Biochemist: A glutamate on a helix of our target, a DUF892 family protein from an Actinomycetes bacterium, lies against alanine, leucine, arginine and tyrosine side chains of a minibinder.

The target is: MAVPGKTIESPRELFFNKLGAALTMEETILELLEKLQEEAHDPALRRNLKQHHRETQGHVENLNQVFTALGRKPEEQPCPAIEGLKKEGDQLLGRVGESLVDSAILDGVIETEHYEIAVYDALIIKAERMGDDDVIALLNENIEEEEATLKKAIAAAEQFAKTTVRQTA

The starting binder is: LSEADYERLGRVLSAEDLRTALAAARSGSGSPAAERFRRTLRRHGVDIPPDSTSSDELYRAYIRLASLRRRIRRERL

Backbone model:
């Protein structure tokens, strides 16, 4: 009888599985940010997307370091949730008029950042039980950058919503 | 930093403040990042002399502040 995959039996294996899914998540977000930089119209939004792309490269580096700090080779795991978010964003961008592109981008950024923050929250909870300060610092650096990006994205989305309402009123 | 200082700072520091704290720990007590972090602390009533805090002490403070801030934010959910 074929077993479809190895059963995760320990907290440590669960942590590495979730860590590998986070690695896939960040790699997928790098691809998304590269496309969004080309699609965005607003100069400040383009600059923020470029900055976050650089930060996300650092997030991948930090995740790799968490693996090696714990004596493991980095190993990606599937992340269907991020693929779904990316697909939804791509489909919406194909359907909006030019005046709504930046708003659609920001919606996707807000949604994605919330997902990333949830992923890092769960990882950090597990890392804190391990008591490895270096692992904790690496994961905290990532979530803190995601929180800062979310704040900026919400502020920008609020501004675009005000401008769009005035144009259509 | 006293226990009361940590609890108070955990309630008021932003994610950006924590990024500055981590940069301070990595760059050392004489760095521009450390000076920025000390200014942030002074805004909240905490004064740490520049010569009294090592990079290791800043790093341990960062870890503790980050953990407290996340715990406090989770409690508000």
């Amino acid at each position: 009888m074929a077993v479809p995959g190895k059963t995760i039996e320990s907290p440590r294996e669960l942590f590495f599985n979730k860590l590998g899914a986070a690695l896939t998540m960040e790699e997928t977000i790098l691809e998304l940010l590269e496309k969004l930089q080309e699609e965005a119209h607003d100069p400040a939004l383009r600059r923020n997307l470029k900055q976050h792309h650089r930060e996300t490269q650092g997030h991948v580096e930090n995740l790799n370091q968490v693996f090696t700090a714990l004596g493991r080779k980095p190993e990606e795991q599937p992340c269907p949730a991020i693929e779904g978010l990316k697909k939804e964003g791509d489909q919406l961008l194909g359907r909006v008029g030019e005046s709504l592109v930046d708003s659609a981008i920001l919606d996707g950024v807000i949604e994605t950042e919330h997902y990333e923050i949830a992923v890092y929250d769960a990882l950090i909870i597990k890392a804190e039980r391990m008591g490895d300060d270096d692992v904790i610092a690496l994961l905290n650096e990532n979530i803190e950058e995601e929180e800062a990006t979310l704040k900026k994205a919400i502020a920008a989305a609020e501004q675009f919503a005000k401008t769009t309402v005035r144009q259509t009123a | 930093l006293s226990e009361a200082d940590y609890e108070r700072l955990g309630r008021v520091l932003s994610a950006e403040d924590l990024r500055t704290a981590l940069a301070a720990a990595r760059s050392g007590s004489g760095s521009p990042a450390a000076e920025r972090f000390r200014r942030t602390l002074r805004r909240h009533g905490v004064d740490i002399p520049p010569d009294s805090t090592s990079s290791d002490e800043l790093y341990r403070a960062y870890i503790r502040l980050a953990s407290l801030r996340r715990r406090i934010r989770r409690e508000r959910l």

Structural biologist: That is Glu144, in an acidic, helical patch facing the binder's second and fourth helices. The structures are models, and every effect on binding is predicted from them, not measured.

Biochemist: With the start as our reference, what comes of changing binder arginine 19 to methionine and arginine 74 to tyrosine?

Structural biologist: Predicted binding is greatly improved, making this the reference. On helix 2, Met19 gives up salt bridges to target Glu55 and Glu145 but still lies against Glu144 and Glu145. On helix 4, Arg74 only grazed the target, whereas Tyr74 rests on its Asp121 and hydrogen-bonds to it. This step alone cannot divide the credit.

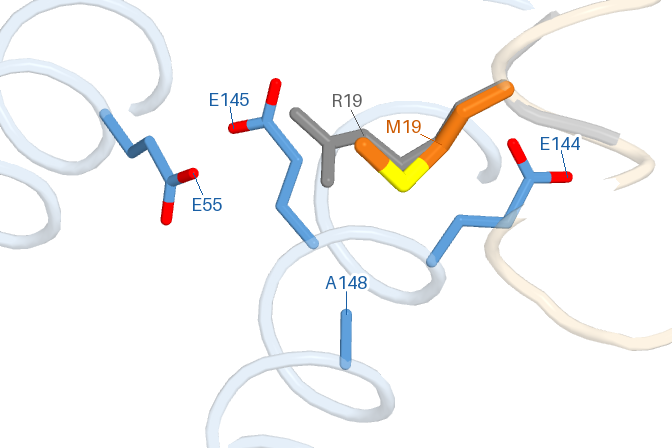
Arginine 19 to methionine, with the old side chain gray, the new one orange, and target Glu55, Glu144, Glu145 and Ala148 blue. The close-ups each come from a single predicted structure, whose polar contacts are dashed; the discussion ignores those that don't recur across predictions.

Biochemist: And glycine 10 to alanine?

Structural biologist: Predicted binding is essentially unchanged, so the reference stays. Neither residue at this helix 1 position keeps in touch with the target.

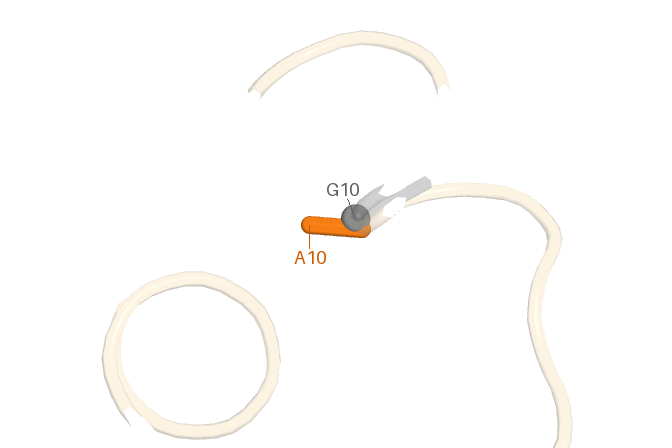
Glycine 10 to alanine, with no target residue near enough to draw.

Biochemist: What about arginine 26 to glutamine, arginine 70 to serine and tyrosine 74 to glutamine?

Structural biologist: That is a far poorer predicted binder, with no reliable placement on the target. In the reference, Arg26 and Arg70 pair with target Glu141 and Glu128, and Tyr74 meets Asp121. Shedding positive charge beside an acidic surface may hurt, but no swap is isolated.

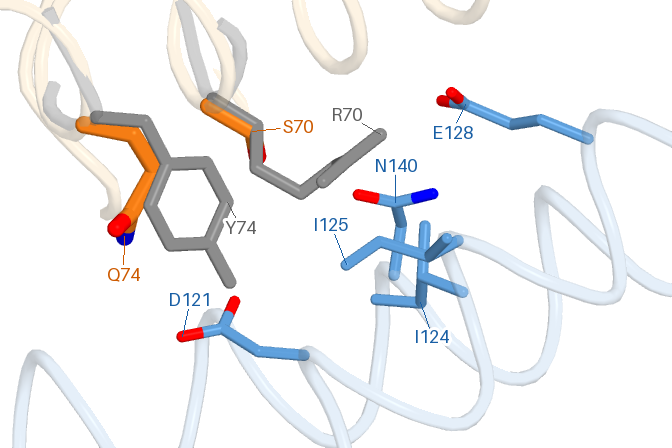
Arginine 70 to serine and tyrosine 74 to glutamine, overlaid on the earlier pose near target Asp121, Ile124 and Glu128.

Biochemist: Alanine 61 to leucine, serine 67 to leucine and arginine 73 to alanine?

Structural biologist: This helix 4 trio outperforms the reference in silico and is carried forward. Leu67 trades serine's hydrogen bond to target Glu128 for packing against Glu128 and Ile136. Position 61 stays out of contact, and Ala73 drops the salt bridges to target Asp121 and Glu147. Meanwhile, binder Arg70 shifts from Ile124 and Glu128 to Ile143 and Glu147. Added nonpolar contact could explain the gain, though the swaps come together.

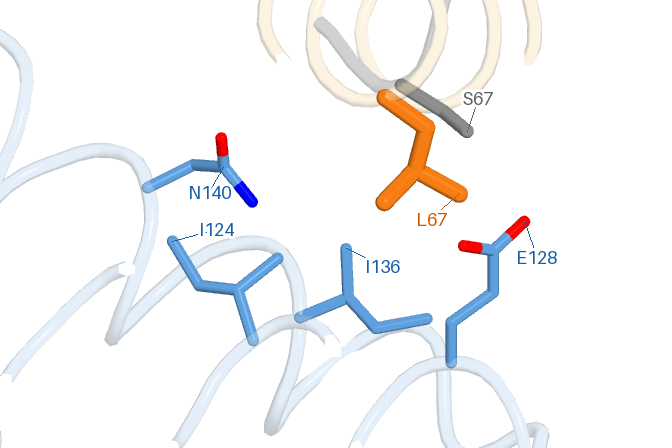
Serine 67 to leucine, beside target Ile124, Glu128, Ile136 and Asn140.

Biochemist: How about leucine 18 to glycine, methionine 19 to threonine and isoleucine 63 to leucine?

Structural biologist: Predicted binding is much weaker, and the docking is uncertain. The swaps trim side chains that covered target Glu144 and reshape one that met Asp133, Ile136 and Ala137. Glycine may also loosen helix 2.

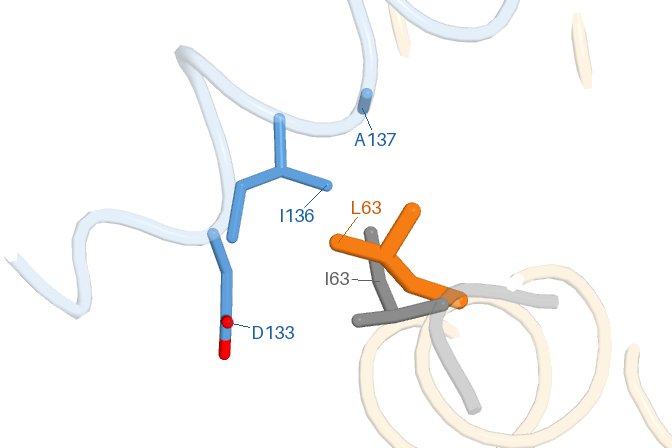
Isoleucine 63 to leucine, near target Asp133, Ile136 and Ala137.

Biochemist: What does tyrosine 62 to arginine do?

Structural biologist: It sharply reduces predicted binding. Tyr62, on helix 4, lies against target Ala137 and Glu144 and hydrogen-bonds to the latter. Arginine offers a salt bridge to Glu144 without that packing, and binder Tyr59 and Ile63 lose contacts too. Charge apparently cannot replace the ring's fit.

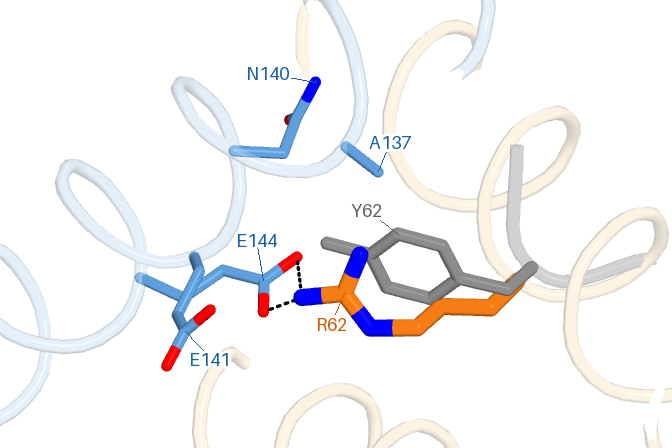
Tyrosine 62 to arginine, facing target Ala137, Asn140, Glu141 and Glu144.

Biochemist: And alanine 15 to asparagine?

Structural biologist: It underperforms badly in silico. Ala15, on helix 2, simply nestles against target Glu144. Asparagine hydrogen-bonds to Glu144, Glu147 and Lys151, but binder Tyr62 loses its bond to Glu144, and binder Glu16 and Met19 lose some packing. The larger polar group probably unsettles its neighbors.

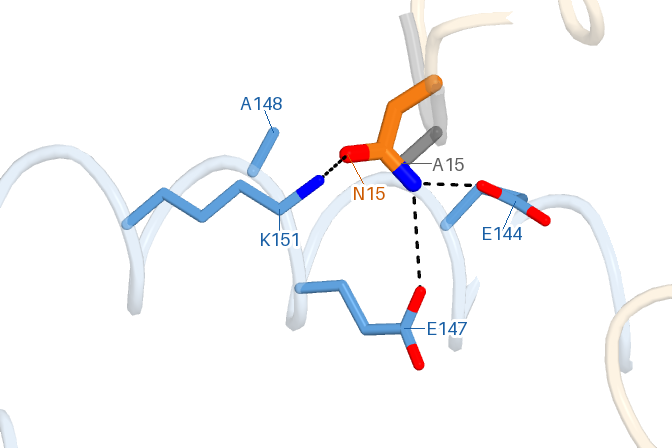
Alanine 15 to asparagine, among target Glu144, Glu147, Ala148 and Lys151.

Biochemist: Suppose the step is tyrosine 74 to arginine?

Structural biologist: Predicted binding is stronger, so the starting residue returns in a new reference. Arg74 leaves target Asp121, keeps tyrosine's contact with Ile125 and forms a salt bridge with Glu128. That pairing may suit the site now that binder Arg70 has moved off Glu128.

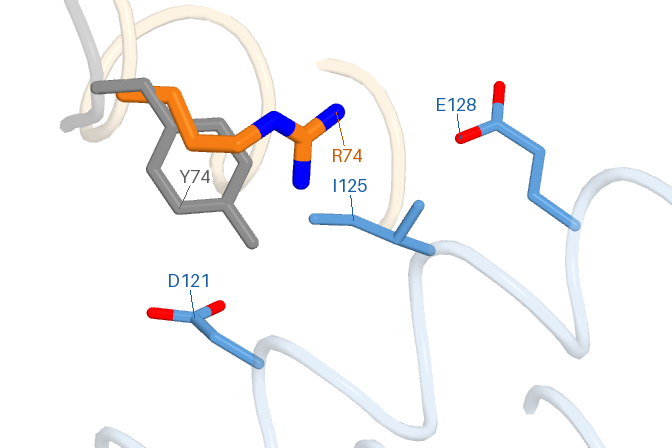
Tyrosine 74 to arginine, beside target Asp121, Ile125 and Glu128.

Biochemist: Isoleucine 63 to arginine?

Structural biologist: The result is a much poorer predicted binder that finds no dependable pose. Ile63, on helix 4, sits against target Asp133, Ile136 and Ala137, a partly nonpolar spot that probably has trouble housing a long, charged chain.

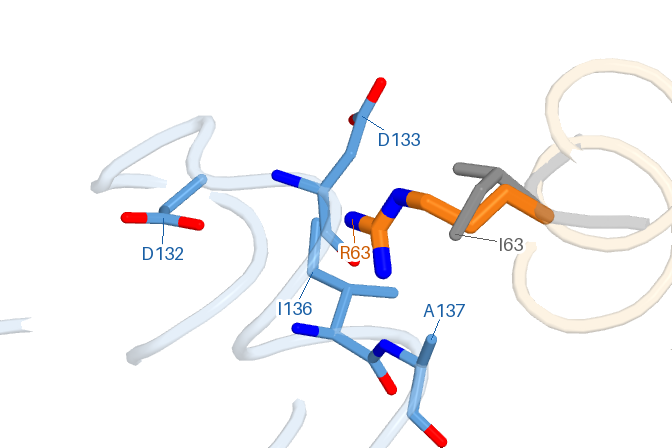
Isoleucine 63 to arginine, overlaid on the earlier pose near target Asp133, Ile136 and Ala137.

Biochemist: What follows from tyrosine 62 to alanine with arginine 69 to serine?

Structural biologist: Predicted binding is greatly reduced, leaving the placement unclear. Helix 4 loses both the ring against target Glu144 and the arginine that paired with Glu147. Either loss could matter.

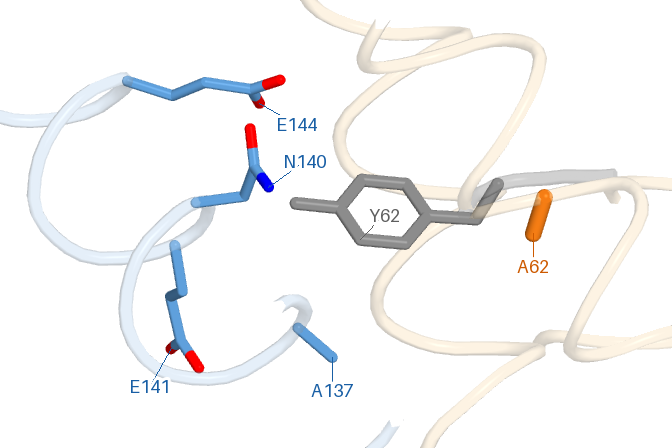
Tyrosine 62 to alanine, near target Ala137, Asn140, Glu141 and Glu144.

Biochemist: And methionine 19 to arginine?

Structural biologist: Predicted binding is weaker. Salt bridges to target Glu55 and Glu145 return, but this position loses its packing against Glu144, and binder Glu16 leaves target Ala148. This step isolates methionine's benefit, which plausibly comes from a closer nonpolar fit.

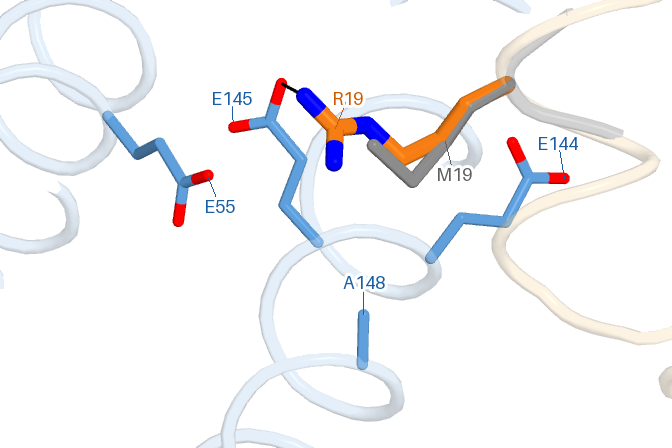
Methionine 19 to arginine, with target Glu55, Glu144, Glu145 and Ala148.

Biochemist: How does alanine 66 to serine fare?

Structural biologist: It underperforms the reference in silico. Both residues touch target Asn140 from helix 4, so the contacts don't explain it. Serine's lower helix preference might contribute.

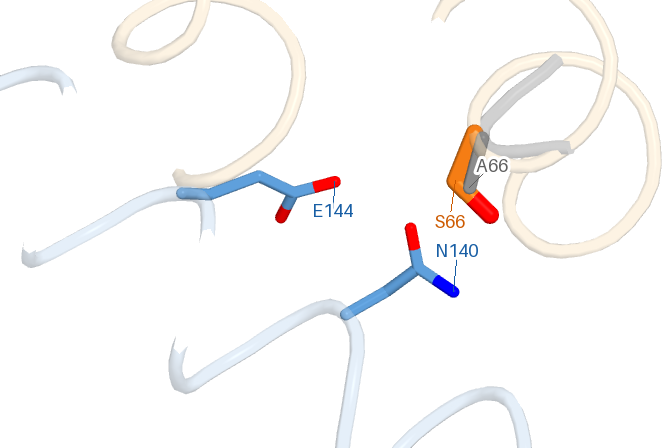
Alanine 66 to serine, beside target Asn140 and Glu144.

Biochemist: Leucine 18 to lysine, methionine 19 to asparagine and isoleucine 63 to lysine?

Structural biologist: Predicted binding falls steeply, and no trustworthy arrangement emerges. Nonpolar side chains that lay over target Glu144, Glu145 and the Ile136 region all turn polar or charged. Even this acidic surface seems to need hydrophobic packing, though individual effects are unresolved.

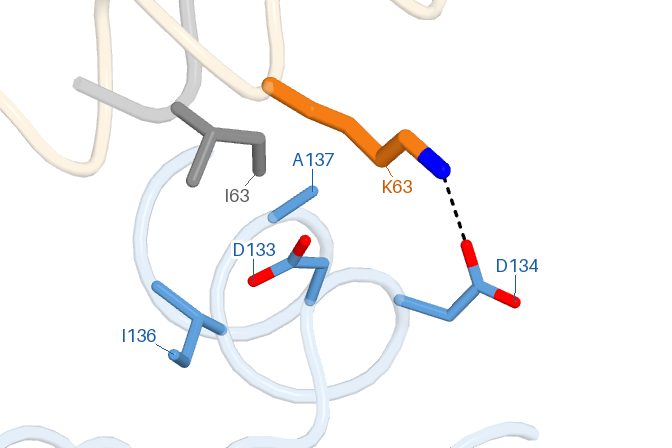
Isoleucine 63 to lysine, near target Asp133, Asp134, Ile136 and Ala137.

Biochemist: What about tyrosine 62 to histidine?

Structural biologist: That makes a far poorer predicted binder, without a settled pose. The smaller, more polar ring probably cannot both cover target Ala137 and reach Glu144 as tyrosine does.

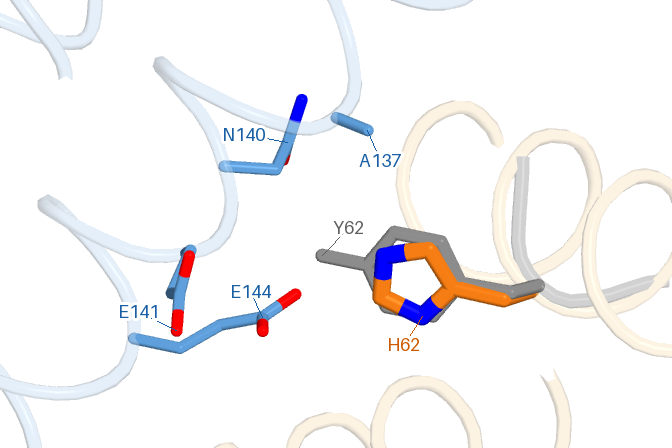
Tyrosine 62 to histidine, overlaid on the earlier pose near target Ala137, Asn140, Glu141 and Glu144.

Biochemist: And leucine 18 to phenylalanine?

Structural biologist: Predicted binding is much reduced. Phe18 still meets target Glu144, but binder Ala15 and Met19 lose touch with that residue while binder Arg69 engages it. The bulkier ring may wedge helix 2 away.

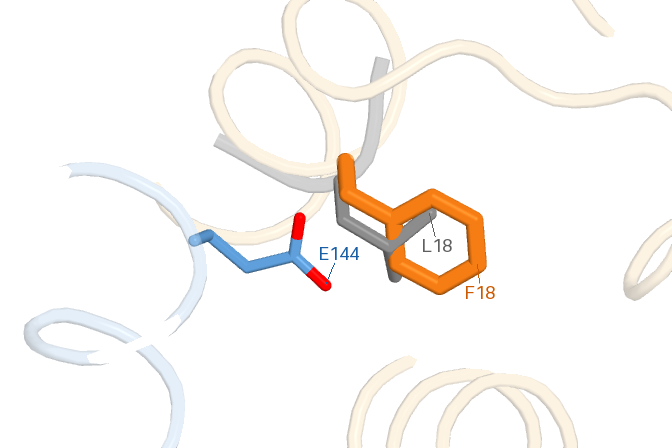
Leucine 18 to phenylalanine, beside target Glu144.

Biochemist: What happens with alanine 15 to arginine?

Structural biologist: In silico, it underperforms by a wide margin. Arg15 keeps alanine's contact with target Glu144 and hydrogen-bonds to its backbone, but binder Glu16, Leu18 and Met19 all lose packing. As with asparagine, there seems to be too little room.

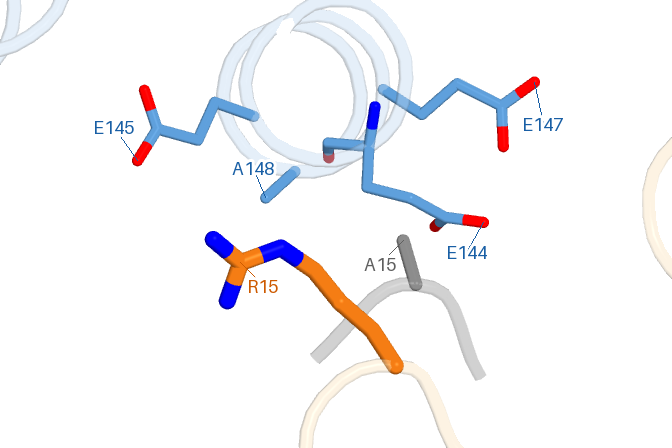
Alanine 15 to arginine, among target Glu144, Glu145, Glu147 and Ala148.

Biochemist: Which design comes out best overall?

Structural biologist: The reference with Arg74 restored, a far better predicted binder than the start, with a confidently modeled interface. It differs from the start by Met19, Leu61, Leu67 and Ala73.

Its sequence is: LSEADYERLGRVLSAEDLMTALAAARSGSGSPAAERFRRTLRRHGVDIPPDSTSSDELYRLYIRLALLRRRIARERL

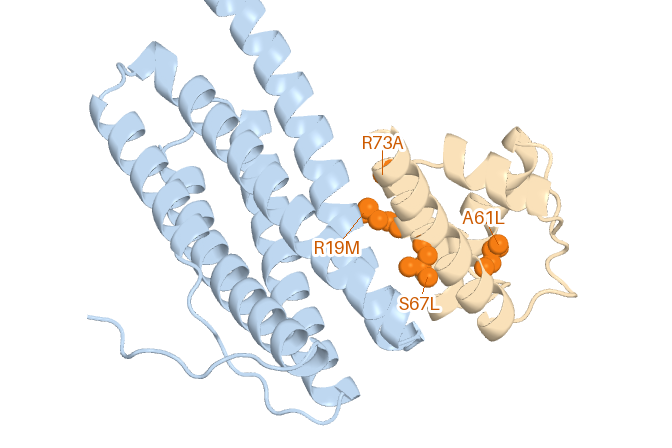
The whole final complex, with the target pale blue, the binder pale orange and side chains that differ from the start as orange spheres.

Biochemist: So what does this target want from a binder?

Structural biologist: The predictions favor snug packing around target Glu144, supplied by a small Ala15, an aliphatic Leu18, a flexible, uncharged Met19, and Tyr62 with both ring and hydroxyl. They favor alanine at binder position 66 and, apparently, nonpolar Ile63 and Leu67 against target Ile136, although Leu67 is never tested alone.

Around that core, binder Tyr59 hydrogen-bonds to target Asp133 and Asp134, while binder Arg26, Arg69, Arg70, Arg71 and Arg74 pair with target carboxylates. Of these, only Arg74 has support from a single swap.

The predictions argue against enlarging positions 15 or 18, replacing Tyr62, or putting positive charge at 19 or 63 just because the target is acidic. In these models, a new salt bridge or hydrogen bond does not make up for disturbed packing in the core.